# A nanobody against a Bacillales cupin

The starting design is a nanobody (VHH) that sets all three CDR loops against strands and loops of its target, a cupin type-2 domain-containing protein from Bacillales. All structures and binding effects here are predictions from modelled interfaces, not measurements.

Target: MALSNIQQIIEERVFEIDKIAKFDPNNPQKNYFYETDKTVGAVWCLEPGQEVYLHSHSNVDDIWVCIEGTGTYFPDMENEIQIGKGMVILAKPNQIHGMRNTGEERFLFVGFAAGSLPMDITRY

Starting design: QLQLVESGGGLVQAGGSMRLSCAASGSGDIIYMGWHRQAPGKQRELVAAISRSSAYYDDSVKGRFTISRDNTKNTVYLQMNSLKVEDTAVYYCARLGAFIDEVLYWGQGTQVTVSS

The predicted pose of the binder on its target:
Amino acid sequence: MALSNIQQIIEERVFEIDKIAKFDPNNPQKNYFYETDKTVGAVWCLEPGQEVYLHSHSNVDDIWVCIEGTGTYFPDMENEIQIGKGMVILAKPNQIHGMRNTGEERFLFVGFAAGSLPMDITRY
Amino acid sequence: QLQLVESGGGLVQAGGSMRLSCAASGSGDIIYMGWHRQAPGKQRELVAAISRSSAYYDDSVKGRFTISRDNTKNTVYLQMNSLKVEDTAVYYCARLGAFIDEVLYWGQGTQVTVSS
Repeated sequence: MALSNIQQIIEERVFEIDKIAKFDPNNPQKNYFYETDKTVGAVWCLEPGQEVYLHSHSNVDDIWVCIEGTGTYFPDMENEIQIGKGMVILAKPNQIHGMRNTGEERFLFVGFAAGSLPMDITRY
Repeated sequence: QLQLVESGGGLVQAGGSMRLSCAASGSGDIIYMGWHRQAPGKQRELVAAISRSSAYYDDSVKGRFTISRDNTKNTVYLQMNSLKVEDTAVYYCARLGAFIDEVLYWGQGTQVTVSS
């Protein structure tokens, strides 16, 4: 295997989350790192107090993998669940989901979506 | 930096056809692209979106417009047939995010005018 071929494979297939992550003091950040016809991956970066507002998708599974820090997951308009590193959240089609960094440290999670892309969105 | 350059707009009579092109440069492989339009006095609205092989169309253009792409040239096309006066608008190429209504980058736009 040629050295240039290995470099290309790494660049196209291996993603380092901490190098992709970008935070902004004014707005939550979503940083895509790959896109296909079937799935998409992004790193969500939340400073304290920032959030991903409640929403749902009719045409994908949406999967959040918590990487660093802690936050509050909202599975609907009434409930809250504390989540952090190593926890995985699945939102099936039409399931409401949202997230807020309710802590004092940065919160980072990876979002994957699988299904019909681009996905629709309903906001609440 | 990503650049989106539209071409192909202009004046056309109702019932006619026109093809818009959008060349993307300055960024890696772009999977989700689309066309929005803004008619006079109206908000910008999604017209069509495309992934590598799948397409979405607003109901107002289904059957008349076709979005396509040349994966080797990083170029997206909008073929507009059976044009109506109400299709008159500035048409914008857009690099889309994973949400169908999310635009990460806009082109500068190209005017399409359909005369009766």

Numbering is sequential along each chain, not by an antibody scheme. Residues belong to the binder unless marked as the target's; both chains have a Y32.

CDR1 lies against target E35, T36, L117 and P118, while CDR2 gathers around target D37. CDR3 pairs its backbone with target M119 and forms salt bridges with target K30, E35 and R123. Each design is made from, and compared with, the current lead, initially the starting design.

## Around target E35, D37 and R123

Q: Binder Y32 touches target E35, L117 and P118 and hydrogen-bonds to the target T36 backbone. R95 forms a salt bridge with target E35, and G97 grazes target Y32 and P118. What does Y32N+R95Y+G97V do?

A: It comes out far behind in the prediction, with no reliable pose. Losing the ring, losing the charge or crowding the glycine's space could each contribute.

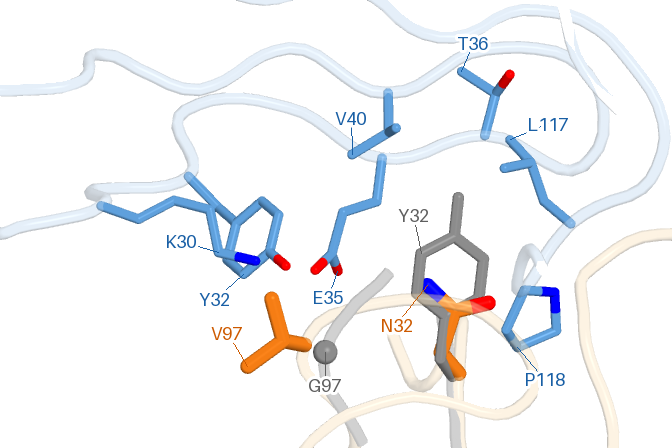
Y32N and G97V laid onto the earlier pose near target E35 and P118, with old side chains gray, new ones orange and target residues blue. In every panel, a dashed line is a polar contact in that particular model; some don't hold up in repeat predictions, and the text doesn't count them.

Q: S51 hydrogen-bonds to target D37. How does S51T fare?

A: It is a poorer predicted binder, and its placement is uncertain. Threonine keeps the hydroxyl, but its extra methyl may crowd the site or turn that hydroxyl away.

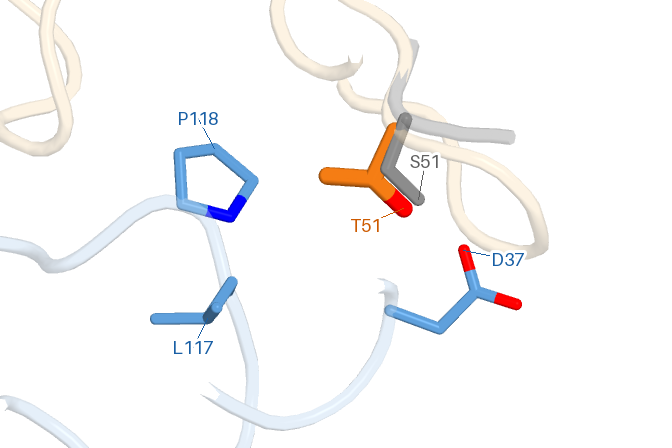
S51T beside target D37, L117 and P118.

Q: Binder Y32 rests on target E35, L117 and P118, S53 hydrogen-bonds to target D37, and G97 skims target Y32 and P118. What follows from Y32A+S53R+G97V?

A: The design scores far below the current lead and finds no clear pose. Alanine may leave a hollow while the other replacements overfill small sites, though their effects cannot be separated.

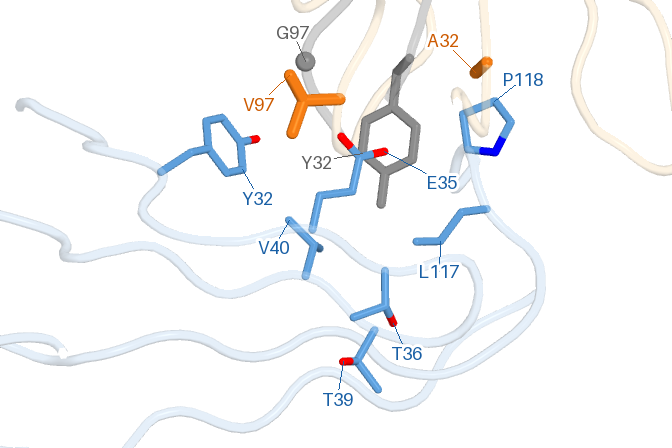
Y32A and G97V near target Y32, E35, T36 and P118.

Q: D101 forms a salt bridge with target R123. What happens with D101Q?

A: The replacement is predicted to diminish binding. Its new contacts are unresolved, but neutral glutamine cannot supply the charge that pairs with arginine, a likely cost.

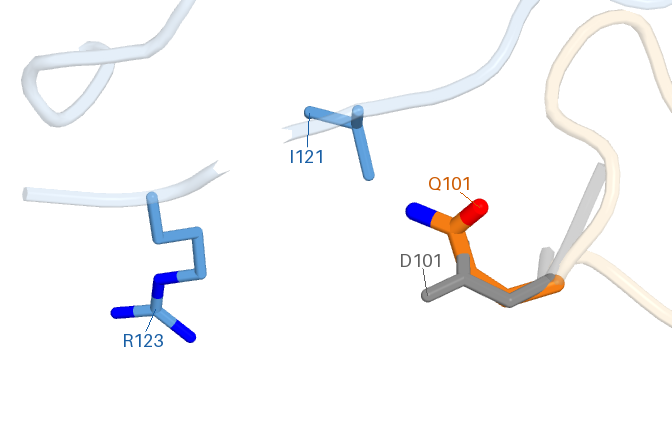
D101Q beside target I121 and R123.

Q: R52 lies against target D37 and hydrogen-bonds to it through its own backbone. How does R52Y compare?

A: It is predicted to boost binding greatly and becomes the current lead. Y52 keeps both interactions, S51 gains a hydrogen bond to the target L117 backbone, and I31 loses touch with target E35. A positive charge is apparently unnecessary here despite the nearby aspartate, and the more rigid ring may help seat CDR2.

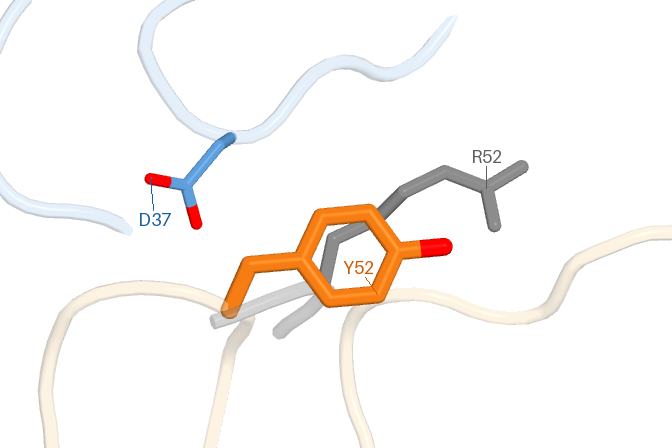
R52Y beside target D37.

## Along target L117 to I121

Q: Y52 contacts target D37, and D101 pairs with target R123. A98 nestles against target Y32 and V40, with backbone hydrogen bonds to target Y32 and M119. What does Y52N+A98I+D101N do?

A: It is computed to be strongly unfavorable, leaving no dependable pose. It removes a ring and a charge while adding bulk at a probably tight site, so no single replacement can be blamed.

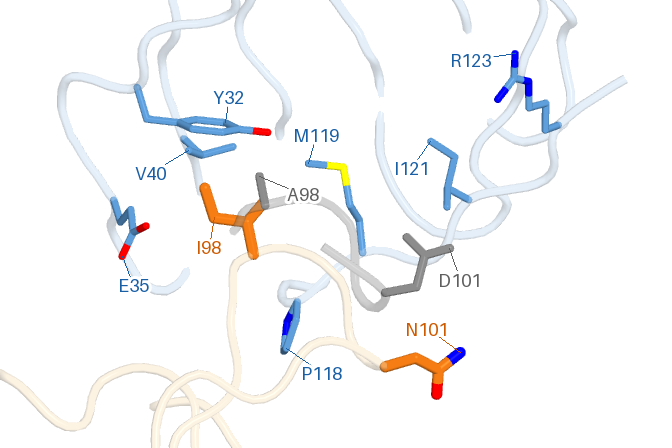
A98I and D101N near target Y32, V40, M119 and R123.

Q: Binder Y32 meets target E35, L117 and P118 and hydrogen-bonds to the target T36 backbone. What about Y32F?

A: This design is a much poorer predicted binder and cannot be placed with confidence. Only the hydroxyl is removed, which suggests that its hydrogen bond helps anchor CDR1.

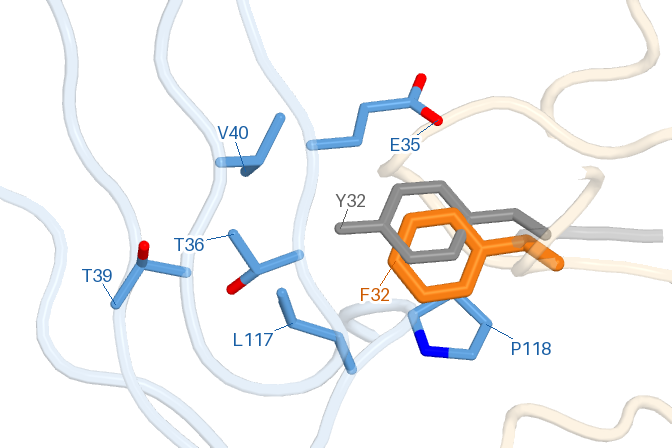
Y32F among target E35, T36, L117 and P118.

Q: Y52 touches target D37, A98 touches target Y32 and V40, and F99 lies on target H57, M119 and I121. How does Y52K+A98S+F99H fare?

A: It falls far behind in the prediction, with its contacts unresolved. More polar side chains at 98 and 99 may suit this largely nonpolar patch poorly, and losing Y52 may add to the cost.

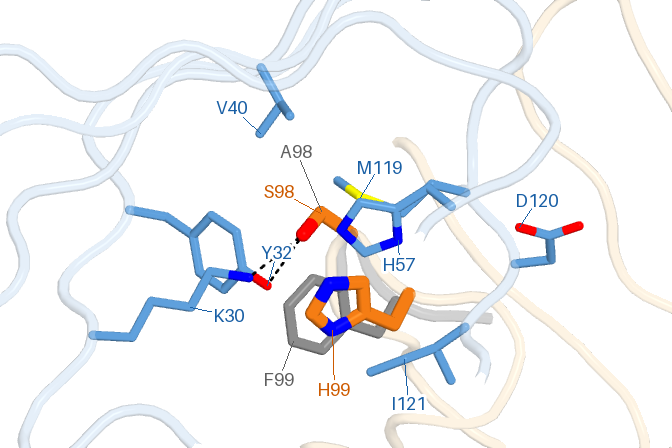
A98S and F99H near target V40, H57, M119 and I121.

Q: With F99 resting on target H57, M119 and I121, what does F99L do?

A: It scores above the current lead and is carried forward with R52Y. L99 keeps target M119 and I121 but leaves target H57. The A98 hydrogen bond to target Y32 and the E102 salt bridge with target K30 also go. These losses do not explain the gain; leucine may simply fit the two aliphatic side chains more comfortably.

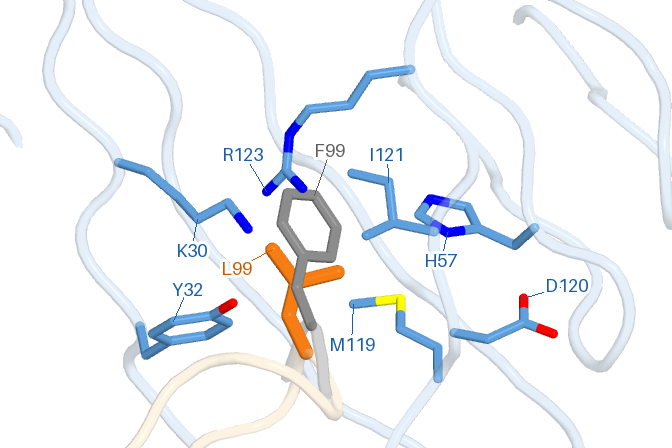
F99L beside target H57, M119 and I121.

## The target loops facing CDR2 and CDR3

Q: S53 now hydrogen-bonds to target D37 through both backbone and side chain, S54 touches target S116, and D101 pairs with target R123. What comes of S53R+S54Q+D101W?

A: Predicted binding is sharply diminished, and no convincing pose emerges. Longer side chains may not fit where the serines sit, and tryptophan cannot keep the salt bridge.

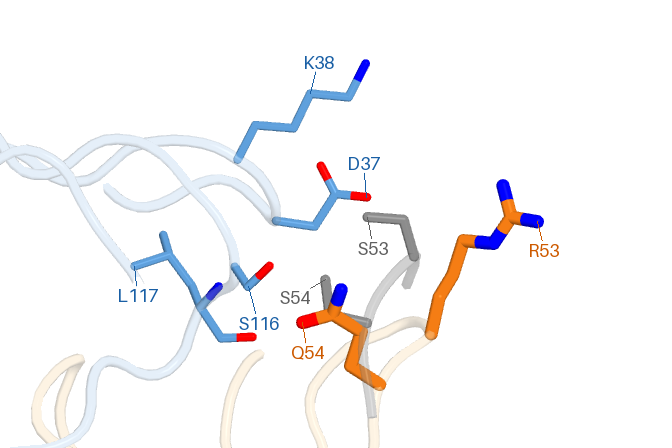
S53R and S54Q near target D37, K38, S116 and L117.

Q: Binder Y32 lies against target E35, L117 and P118, S54 against target S116, and D101 pairs with target R123. How does Y32D+S54R+D101L compare?

A: It scores far below the current lead, without a trustworthy pose. Aspartate at 32 could repel target E35, although added bulk at 54 and lost charge at 101 are also plausible causes.

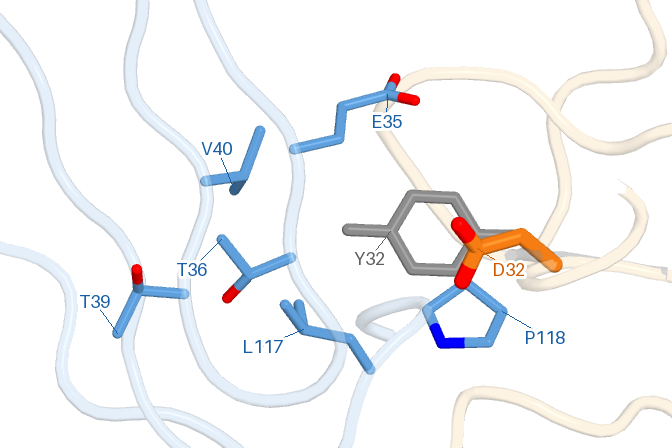
Y32D laid onto the earlier pose near target E35, T36, L117 and P118.

Q: I100 touches target P118, M119 and D120 and shares backbone hydrogen bonding with that methionine. What does I100Y do?

A: The replacement is computed to be highly unfavorable. The pose is uncertain, but a long, rigid aromatic side chain might hold the two backbones apart.

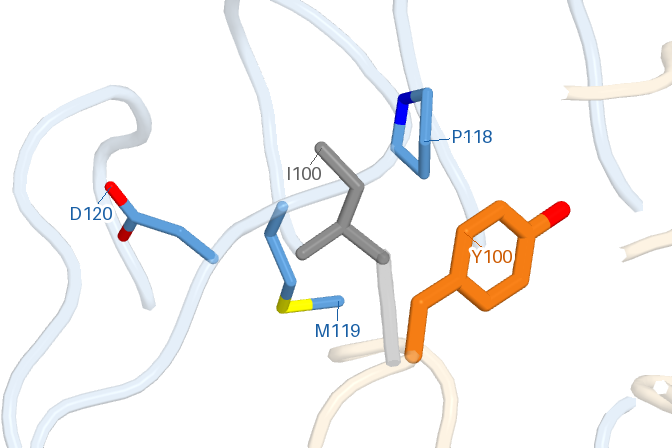
I100Y beside target P118, M119 and D120.

Q: L104 touches target Y32 in the starting design but has no consistent target contact in the current lead. What happens with L104D?

A: It comes out far behind in the prediction and has no settled pose. Direct contacts do not explain this. Leucine may support the shape of CDR3 in a way that a short, charged side chain cannot.

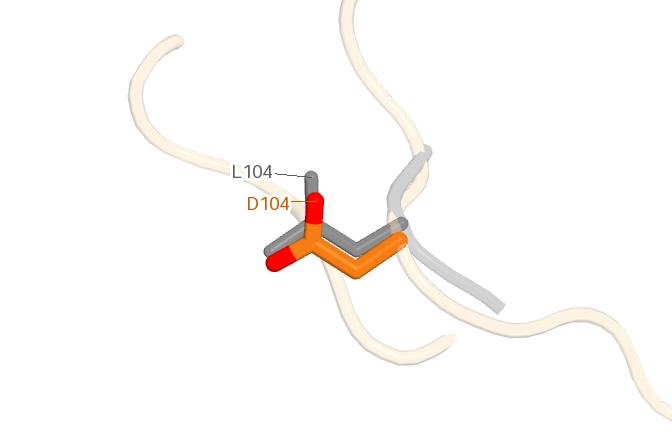
L104D laid onto the earlier pose, with no target residue close enough to draw.

Q: Binder Y32 hydrogen-bonds to target T36, S53 does so to target D37, and L99 touches target M119 and I121. How does Y32F+S53R+L99F fare?

A: It is a far poorer predicted binder, with no reliable placement. It removes two hydrogen-bonding hydroxyls and undoes the favorable leucine replacement, all of which may contribute.

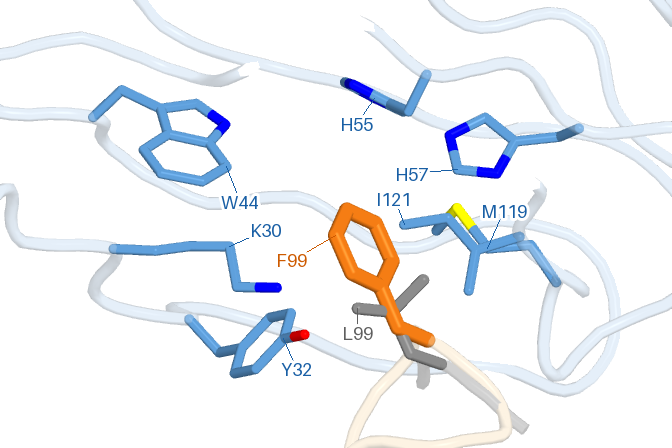
L99F near target H57, M119 and I121.

## The CDR1 and CDR2 side

Q: Binder Y32 still touches target E35, L117 and P118 and bonds to the target T36 backbone. What does Y32F alone do now that the current lead carries L99?

A: It scores below the current lead. F32 keeps the ring's contacts but loses the hydrogen bond. Elsewhere, I31 regains target E35, and E102 pairs with target K30 and touches target Y32. Those gains apparently do not make up for the hydroxyl, whose removal is unfavorable in both backgrounds.

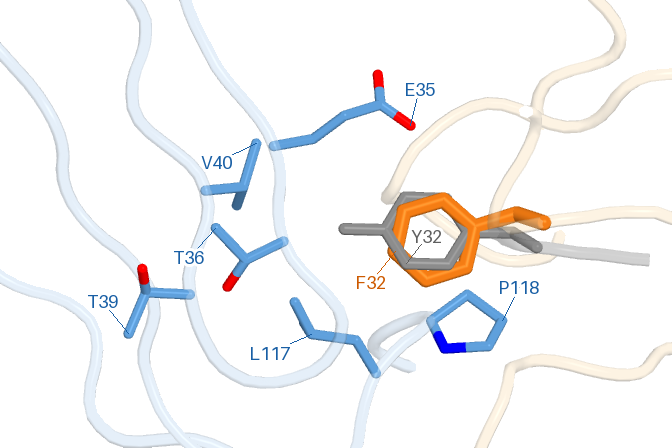
Y32F beside target E35, T36, L117 and P118.

Q: S54 sits against target S116. What follows from S54L?

A: It is predicted to diminish binding greatly. L54 still touches target S116, and E102 regains its salt bridge with target K30, so the contacts offer no clear cause. A bulky, nonpolar side chain may be a poor match for this polar edge of the loop.

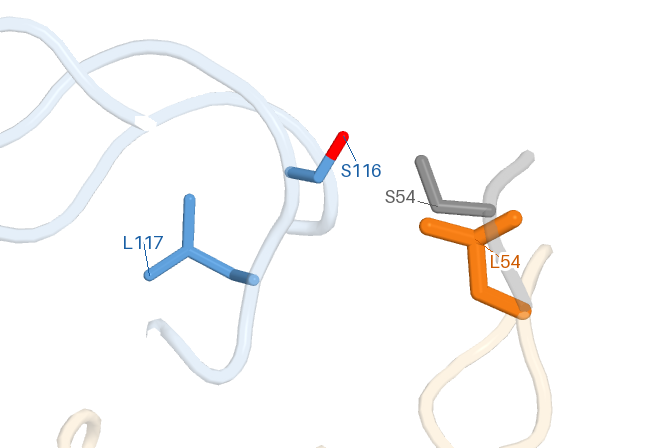
S54L beside target S116 and L117.

Q: G28, in CDR1, makes no lasting contact with the target. How does G28S compare?

A: It comes out about level in the prediction and is not carried forward. S28 also stays clear of the target, which probably explains the tolerance.

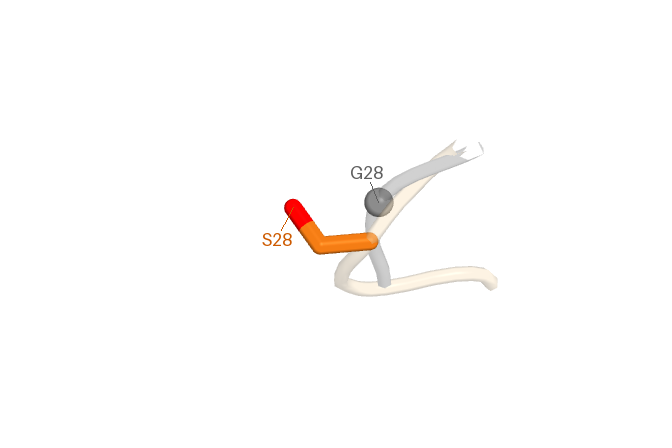
G28S, with no target residue near enough to draw.

Q: S53 holds target D37 through backbone and side-chain hydrogen bonds. What does S53Q do?

A: It is computed to be strongly unfavorable. Q53 touches target D37 but loses those hydrogen bonds, while I31 regains target E35. Glutamine can donate hydrogen bonds too, so serine's short reach is probably what suits this site.

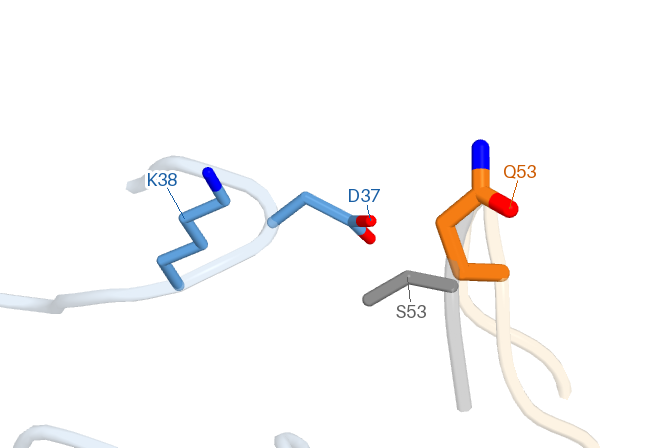
S53Q beside target D37 and K38.

## Around target P118

Q: Y56 in CDR2 has no regular target contact. In CDR3, L96 only brushes target P118, while I100 lies along target P118, M119 and D120, backbone-bonded to the methionine. How does Y56H+L96Q+I100L fare?

A: It comes out ahead in the prediction and becomes the current lead. H56 still has no steady partner, Q96 settles against target P118, and L100 keeps isoleucine's contacts. S54 also gains a hydrogen bond to the target L117 backbone. A closer fit around this loop may be the reason, but no replacement can be credited alone.

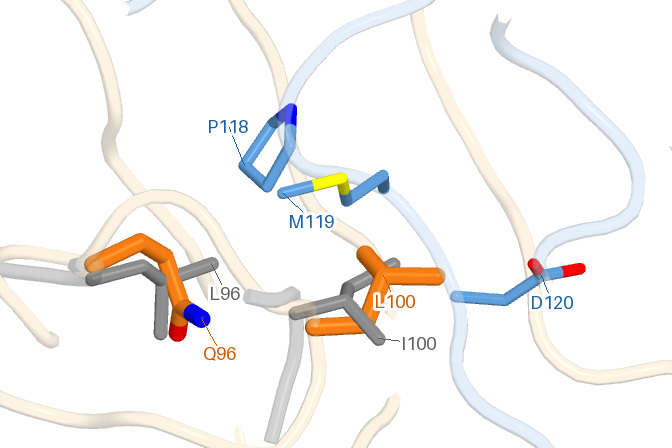
I100L and L96Q beside target P118, M119 and D120.

## What this target wants from a binder

The best design overall carries R52Y+Y56H+L96Q+F99L+I100L. It is a far better predicted binder than the starting design, and its interface is modelled with confidence.

Final design: QLQLVESGGGLVQAGGSMRLSCAASGSGDIIYMGWHRQAPGKQRELVAAISYSSAHYDDSVKGRFTISRDNTKNTVYLQMNSLKVEDTAVYYCARQGALLDEVLYWGQGTQVTVSS

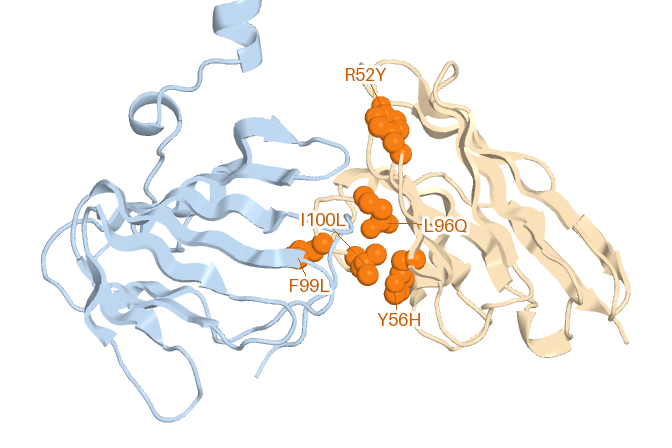
The whole final complex, with the target pale blue, the binder pale orange and side chains that differ from the start as orange spheres.

Around target E35 to D37, the predictions favor precisely placed hydrogen bonds. Binder position 32 does best as tyrosine, with its ring against target E35, L117 and P118 and its hydroxyl reaching the target T36 backbone. CDR2 does best with tyrosine at 52 and small serines at 51, 53 and 54, which between them engage target D37 and the target L117 backbone. R95 keeps its salt bridge with target E35, although it is never replaced alone.

Along target P118 to R123, the predictions favor CDR3 backbone pairing with target M119, leucine at 99, leucine or isoleucine at 100, and aspartate at 101 opposite the arginine. Small A98 and G97 and the new Q96 fit this arrangement, but the evidence for them comes only from combined replacements.

The predictions argue against enlarging those CDR2 serines, removing the hydroxyl at 32, placing aromatic rings at 99 or 100, and neutralizing 101. They also disfavor aspartate in place of L104, a reminder that a residue can matter without steadily touching the target.